Researcher: The target is the ATP synthase F1 complex delta/epsilon subunit N-terminal domain-containing protein from Candidatus Kaiserbacteria bacterium.

Target sequence: MRCVISSPTNTDTYATLRSVILPTVRGTEQVLSGHAEYITRIDSGDVRLEAEDGTVEAVPVHNAICWVSAGEVRIIL

Starting antibody Fv, numbered sequentially along each chain: VH: QVQLQQSAAELARPGASVKMSCKASGYTFTDYYIHWIKQRPGQGLEWIGYILPSNGDTEYNQKFRDKTTLTADKSSSTAYMQLSSLTSEDSAVYYCARGNFLNLNRIYWGQGTLVTVSA VL: QAVVTQESALTTSPGETVTLTCRSSTGAVTEGNYANWVQEKPDHLFTGLIGGDLSREPGVPARFSGSLIGDKAALTITGAQTEDEAIYFCALRSGGNIVFGGGTKLTVL

Modeller: Every structure and binding outcome here is a prediction from a modelled interface, not a measurement.

Researcher: What does the light-chain mutation L:p.Asp53Leu do?

Modeller: Predicted affinity is lower. L:Asp53 sits near the like-charged target Asp12, but it also rests against target Thr13 and hydrogen-bonds to its backbone. Leucine's side chain cannot make that bond, which may outweigh any relief from repulsion. The mutant cannot be placed reliably, so its contacts are unknown.

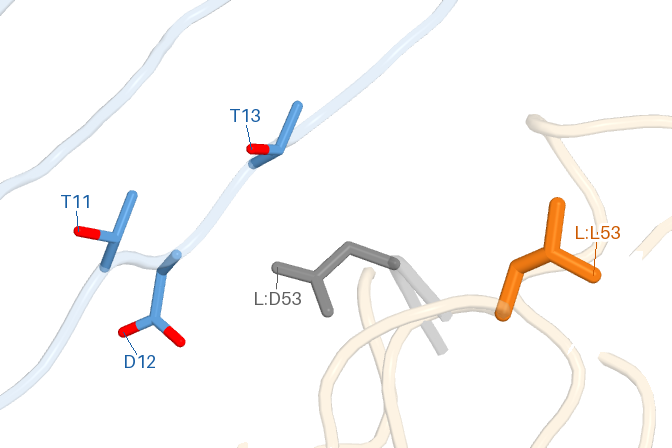
L:p.Asp53Leu overlaid on the earlier pose, with the old side chain gray, the new one orange, and target Thr11, Asp12 and Thr13 blue. Throughout, dashed lines are the polar contacts of just the one model drawn; the discussion ignores those that don't recur across predictions.

Researcher: What about H:p.Tyr33Leu, H:p.Phe101Leu and H:p.Leu102Glu in the heavy chain, together with L:p.Ser55Tyr?

Modeller: The calculation strongly disfavors them. All three original heavy-chain residues contact target Glu57, while L:Ser55 has no consistent partner. A glutamate at H:102 could repel that acid and sacrifice hydrophobic contact with target Tyr14 and Leu49, but there is no dependable structure to check.

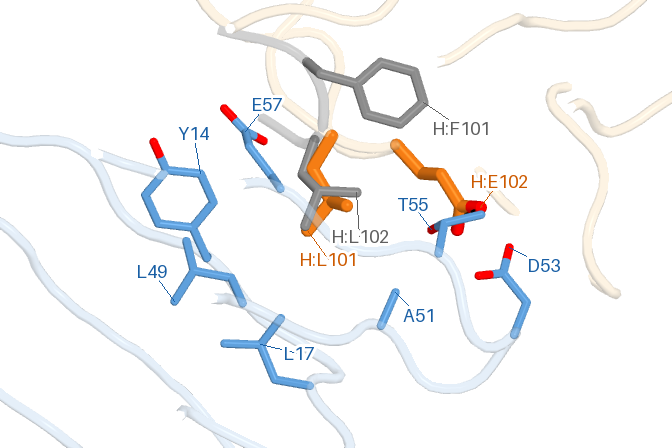
H:p.Leu102Glu and H:p.Phe101Leu with target Tyr14, Leu49, Thr55 and Glu57.

Researcher: And H:p.Asn100Thr, H:p.Asn105Thr, L:p.Tyr34Glu and L:p.Asp53Asn?

Modeller: They are expected to hurt badly. Both original asparagines hydrogen-bond to target Asp12, L:Tyr34 lies against target Tyr14, and the two light-chain residues bond to nearby target backbone. Disturbing so much of this polar network probably costs its fit, though the mutant's placement is uncertain.

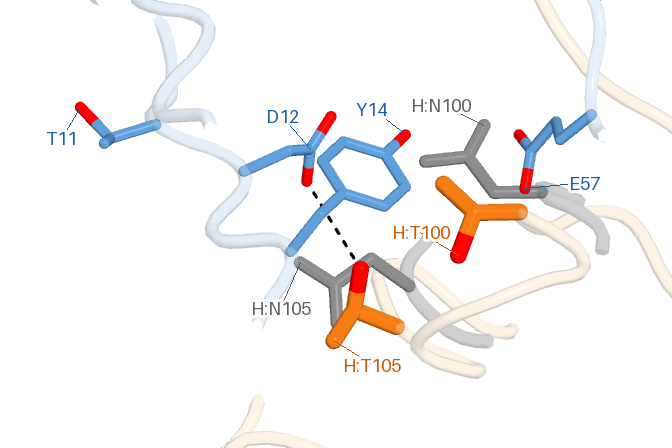
H:p.Asn100Thr and H:p.Asn105Thr with target Asp12 and Tyr14.

Researcher: How does L:p.Gly96Thr fare?

Modeller: Predicted affinity is about the same. Glycine grazes target Asp53 and Thr55, and threonine grazes only the latter. H:Leu52 gains contact with target Ala58 without evident benefit, so the starting design stays.

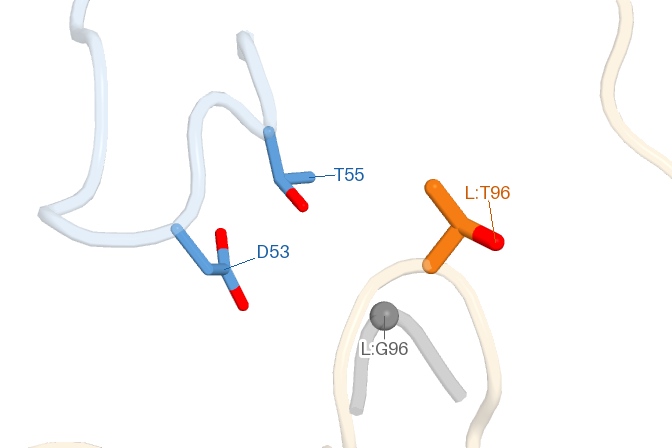
L:p.Gly96Thr with target Asp53 and Thr55.

Researcher: What happens with H:p.Tyr33Pro, H:p.Leu102Trp, H:p.Arg106Ile and L:p.Arg93Ser?

Modeller: The modelled interaction gets much weaker, and no trustworthy arrangement emerges. The new side chains cannot reproduce the hydrogen bond from H:Tyr33 to the target Ala58 backbone or the salt bridge from H:Arg106 to target Asp12. Tryptophan may also crowd the leucine's site. L:Arg93 makes only glancing contact to begin with, but the individual effects cannot be separated.

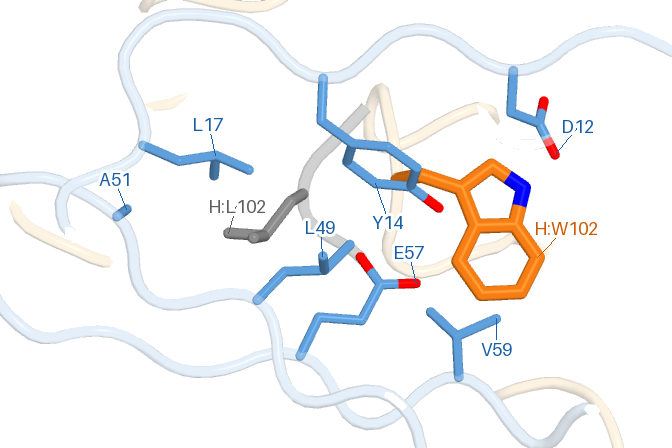
H:p.Leu102Trp overlaid on the earlier pose, with target Tyr14, Leu49 and Glu57.

Researcher: What of H:p.Asp31Asn with H:p.Arg106Val?

Modeller: The pair is predicted to diminish binding sharply. H:Asp31 only brushes target Pro60, whereas H:Arg106 lies against target Asn10 and pairs with target Asp12. Losing that positive charge is the likelier cause, although it is not isolated and the new geometry is unresolved.

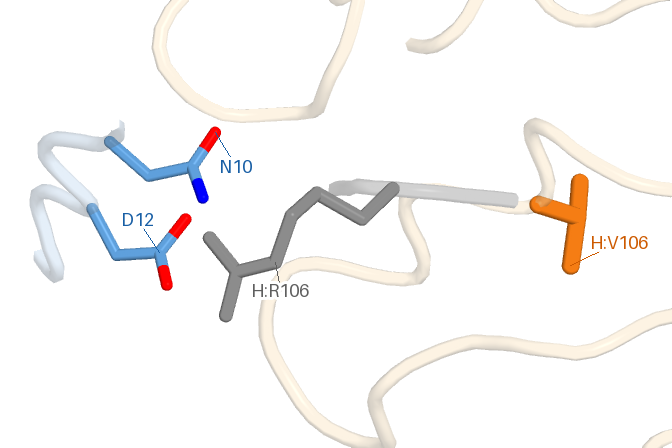
H:p.Arg106Val overlaid on the earlier pose, with target Asn10 and Asp12.

Researcher: And H:p.Tyr33Ser with H:p.Leu102Tyr?

Modeller: Predicted affinity is far lower, again without a reliable structure. Serine is probably too short to reach target Glu57 and Ala58 as H:Tyr33 does, and a rigid ring at H:102 may fit poorly between target Tyr14 and Glu57.

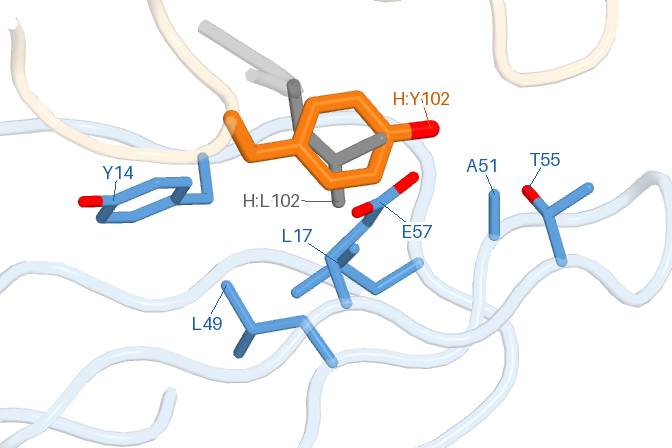
H:p.Leu102Tyr with target Tyr14, Leu49 and Glu57.

Researcher: How about H:p.Leu102Ser with L:p.Gly96Ser?

Modeller: They are predicted to boost binding greatly, making this the best design so far. H:Ser102 gives up contact with target Leu49 but still touches target Tyr14, keeps its backbone bond to target Glu57, and adds a side-chain hydrogen bond there. A small hydroxyl plausibly suits that carboxylate. L:Ser96 just skims target Thr55.

Elsewhere, H:Asp31 bonds to target His62, H:Leu52 meets target Pro60 and L:Arg93 settles against target Thr55, while H:Asn100 loses its bond to target Asp12. Neither mutation can take sole credit, and both carry forward.

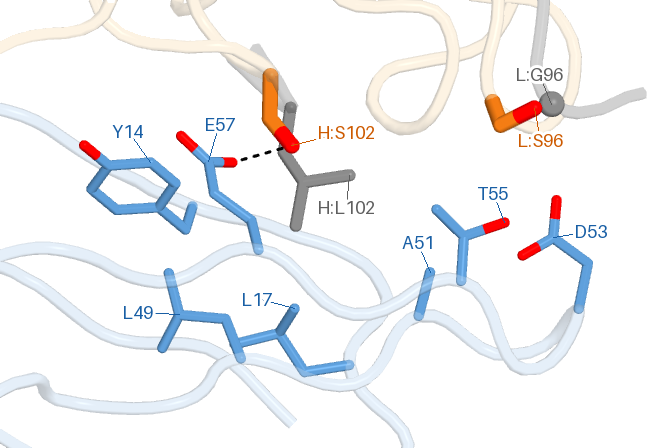
H:p.Leu102Ser and L:p.Gly96Ser with target Tyr14, Leu49, Thr55 and Glu57.

Researcher: What does H:p.Leu52Met do on that background?

Modeller: It is disfavored by the calculation. Leucine contacts target Ala58 and Pro60, while methionine retains only the proline. The branched side chain seems to fit this nonpolar patch better.

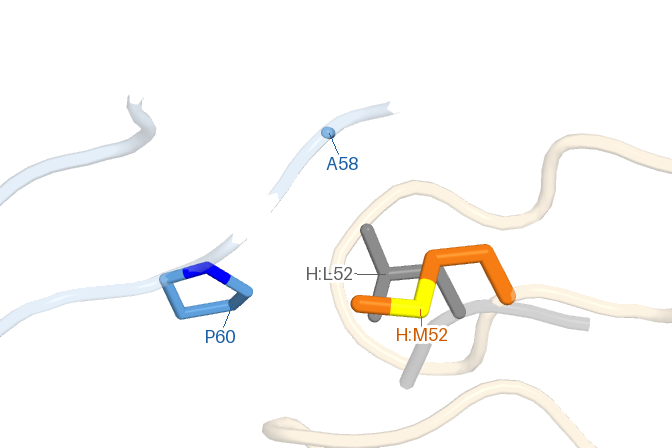
H:p.Leu52Met with target Ala58 and Pro60.

Researcher: And H:p.Asn103Arg?

Modeller: The modelled interaction gets much weaker. Arginine keeps asparagine's contact with target Tyr14 and adds a hydrogen bond to it. H:Ser102 gains packing against target Glu57, while L:Arg93 loses it against target Thr55. These changes do not explain so large a drop.

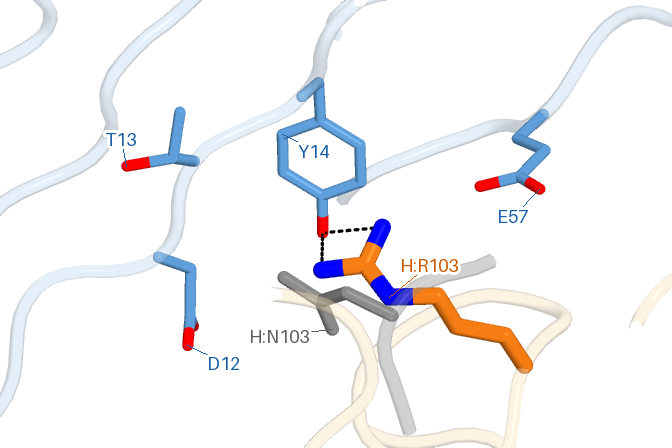
H:p.Asn103Arg with target Asp12, Tyr14 and Glu57, the earlier binder overlaid on the new pose.

Researcher: What about H:p.Asp31Glu?

Modeller: Predicted affinity is much lower. Aspartate's hydrogen bond to target His62 disappears, and glutamate merely grazes target Pro60. The charge is unchanged, so the extra length probably spoils the geometry.

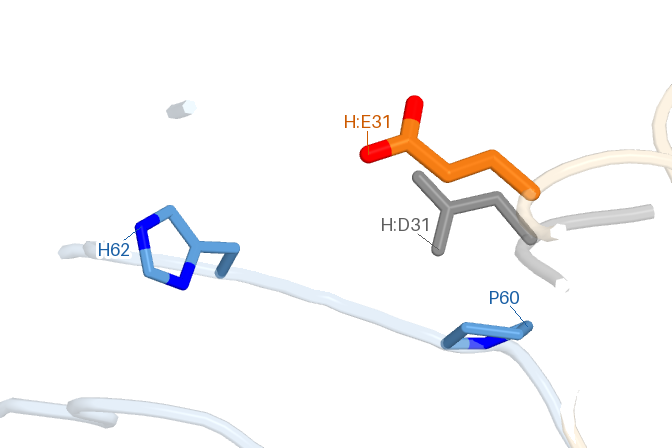
H:p.Asp31Glu with target Pro60 and His62.

Researcher: How do H:p.Ser102His and H:p.Asn105His fare?

Modeller: Together they are expected to hurt considerably. H:His105 preserves the contacts with target Asp12. H:His102 still hydrogen-bonds to target Glu57, but no longer through its backbone. H:Tyr33 and L:Arg93 also lose packing, although H:Arg106 gains a bond to the target Thr11 backbone. The larger rings may shift the loop unfavorably.

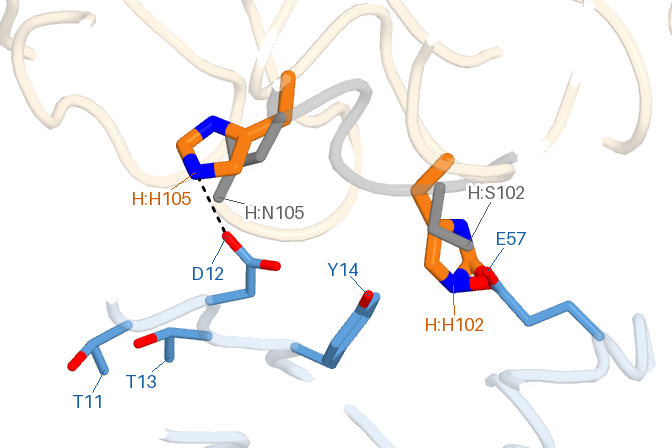
H:p.Ser102His and H:p.Asn105His with target Asp12, Tyr14 and Glu57.

Researcher: What happens with H:p.Ser54Asn, H:p.Asn100His, H:p.Phe101Arg and L:p.Asp53Thr?

Modeller: This mutant is strongly disfavored by the calculation. H:His100 and H:Arg101 keep their predecessors' contacts, the arginine adds a bond to target Thr55, and L:Arg93 trades packing there for a salt bridge with target Asp53. However, H:Asn54 has no stable partner, L:Thr53 lets go of target Thr13, and H:Asn105 loses its bond to target Asp12. The losses along that strand may outweigh the gains.

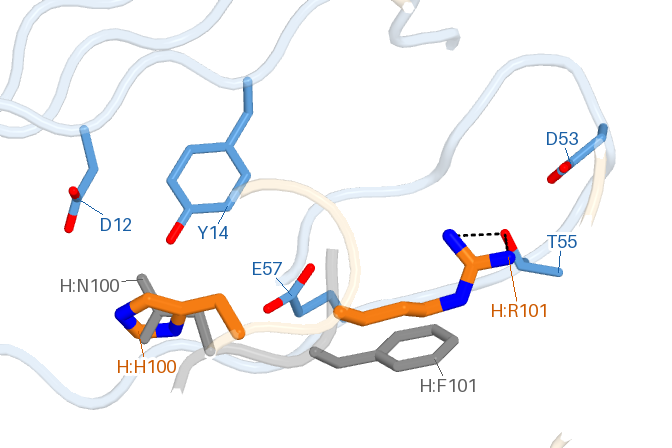
H:p.Phe101Arg and H:p.Asn100His with target Tyr14, Thr55 and Glu57.

Researcher: And H:p.Tyr33Arg?

Modeller: It is predicted to diminish binding greatly. Arginine forms a salt bridge with target Glu57 and keeps the bond to the target Ala58 backbone, but loses tyrosine's packing against that alanine. The charge pair apparently cannot replace the ring, perhaps because arginine is costly to desolvate and hold still.

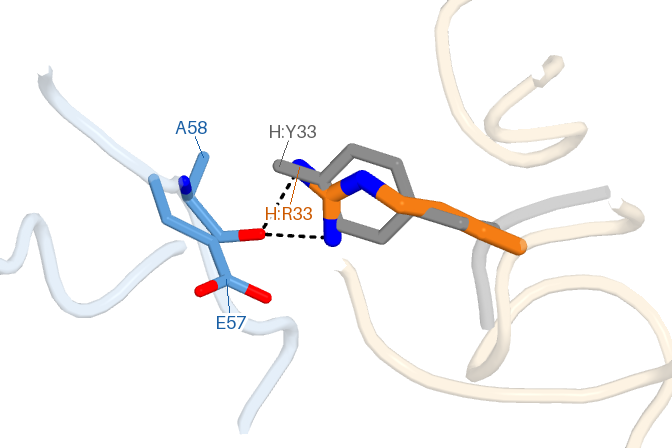
H:p.Tyr33Arg with target Glu57 and Ala58.

Researcher: What does H:p.Asn103Leu do?

Modeller: Predicted affinity is higher, and this becomes the best design so far. Leucine keeps the contact with target Tyr14 and extends it to target Asp12, suggesting that a medium-sized nonpolar group fits here. L:Arg93 loses its packing against target Thr55, just as with H:p.Asn103Arg, so that loss alone is unlikely to explain the arginine result.

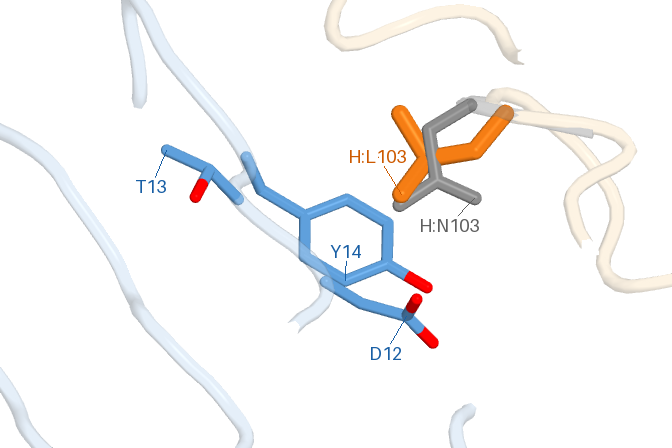
H:p.Asn103Leu with target Asp12, Thr13 and Tyr14.

Researcher: How about H:p.Ser54Gly, H:p.Asp57Glu, H:p.Phe101Val and H:p.Ser102Leu?

Modeller: The modelled interaction gets stronger, and all four carry forward. H:Glu57 reaches a salt bridge with target Arg48, where the shorter aspartate has no steady partner. H:Val101 gives up target Thr55, and H:Leu102 now lies against target Tyr14, Ala51 and Thr55, perhaps using room the phenylalanine vacates. Both keep their backbone bonds to target Glu57, though the serine's side-chain bond goes. H:Gly54 makes no lasting contact.

L:Tyr34 gains a bond to the target Thr16 backbone, and L:Arg93 pairs with target Asp53. H:Asp31 trades its bond to target His62 for contact with target Pro60, and H:Asn100 loses its bond to target Tyr14. The predicted gain belongs to the combination.

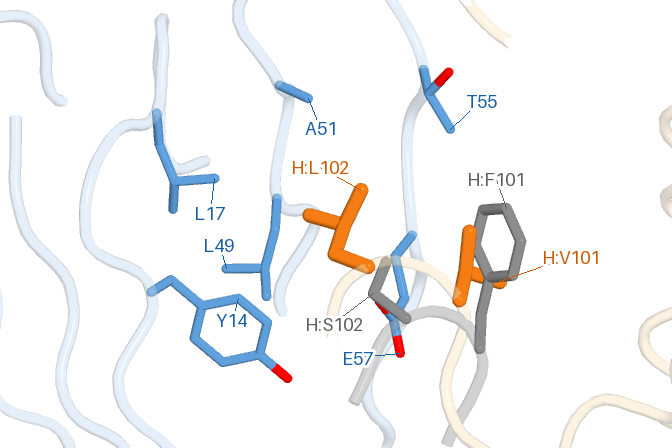
H:p.Ser102Leu and H:p.Phe101Val with target Tyr14, Ala51, Thr55 and Glu57.

Researcher: Which design is best overall?

Modeller: That one, with a confidently modelled interface and far higher predicted affinity than the start. It carries H:p.Ser54Gly, H:p.Asp57Glu, H:p.Phe101Val, H:p.Asn103Leu and L:p.Gly96Ser, with the original H:Leu102 restored.

Final sequence: VH: QVQLQQSAAELARPGASVKMSCKASGYTFTDYYIHWIKQRPGQGLEWIGYILPGNGETEYNQKFRDKTTLTADKSSSTAYMQLSSLTSEDSAVYYCARGNVLLLNRIYWGQGTLVTVSA VL: QAVVTQESALTTSPGETVTLTCRSSTGAVTEGNYANWVQEKPDHLFTGLIGGDLSREPGVPARFSGSLIGDKAALTITGAQTEDEAIYFCALRSGSNIVFGGGTKLTVL

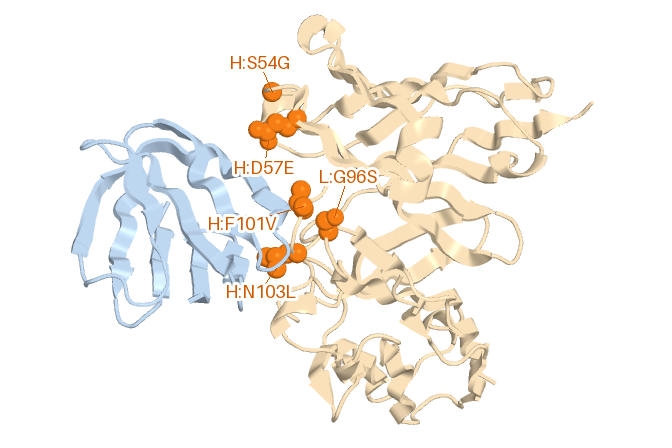
The whole final complex, with the target pale blue, the binder pale orange and side chains that differ from the start as orange spheres.

Researcher: What does this target want from a binder?

Modeller: The predictions favor holding two stretches of the target together. Along target Asn10 to Thr16, they favor a positive H:Arg106 and a hydrogen-bonding H:Asn105 at target Asp12, nonpolar H:Leu103 and aromatic L:Tyr34 against target Tyr14, and bonds to the target backbone from L:Tyr34 and L:Asp53.

Along target Asp53 to Pro60, they favor the ring and hydroxyl of H:Tyr33, backbone bonds from H:101 and H:102 to target Glu57, a branched H:Leu52 and a short H:Asp31. At H:102, serine does well beside H:Phe101, and leucine does well in the combination containing H:Val101. Complementary charges complete the modelled site, with H:Glu57 at target Arg48 and L:Arg93 at target Asp53.

They disfavor arginine at H:33 or H:103, longer side chains at H:31 or H:52, and leucine at L:53. Mutants with an aromatic or acidic H:102, or without H:Arg106, also fare poorly, though all carry other mutations. An added hydrogen bond or salt bridge does not ensure higher predicted affinity, so weigh it against the packing and backbone bonds it may displace.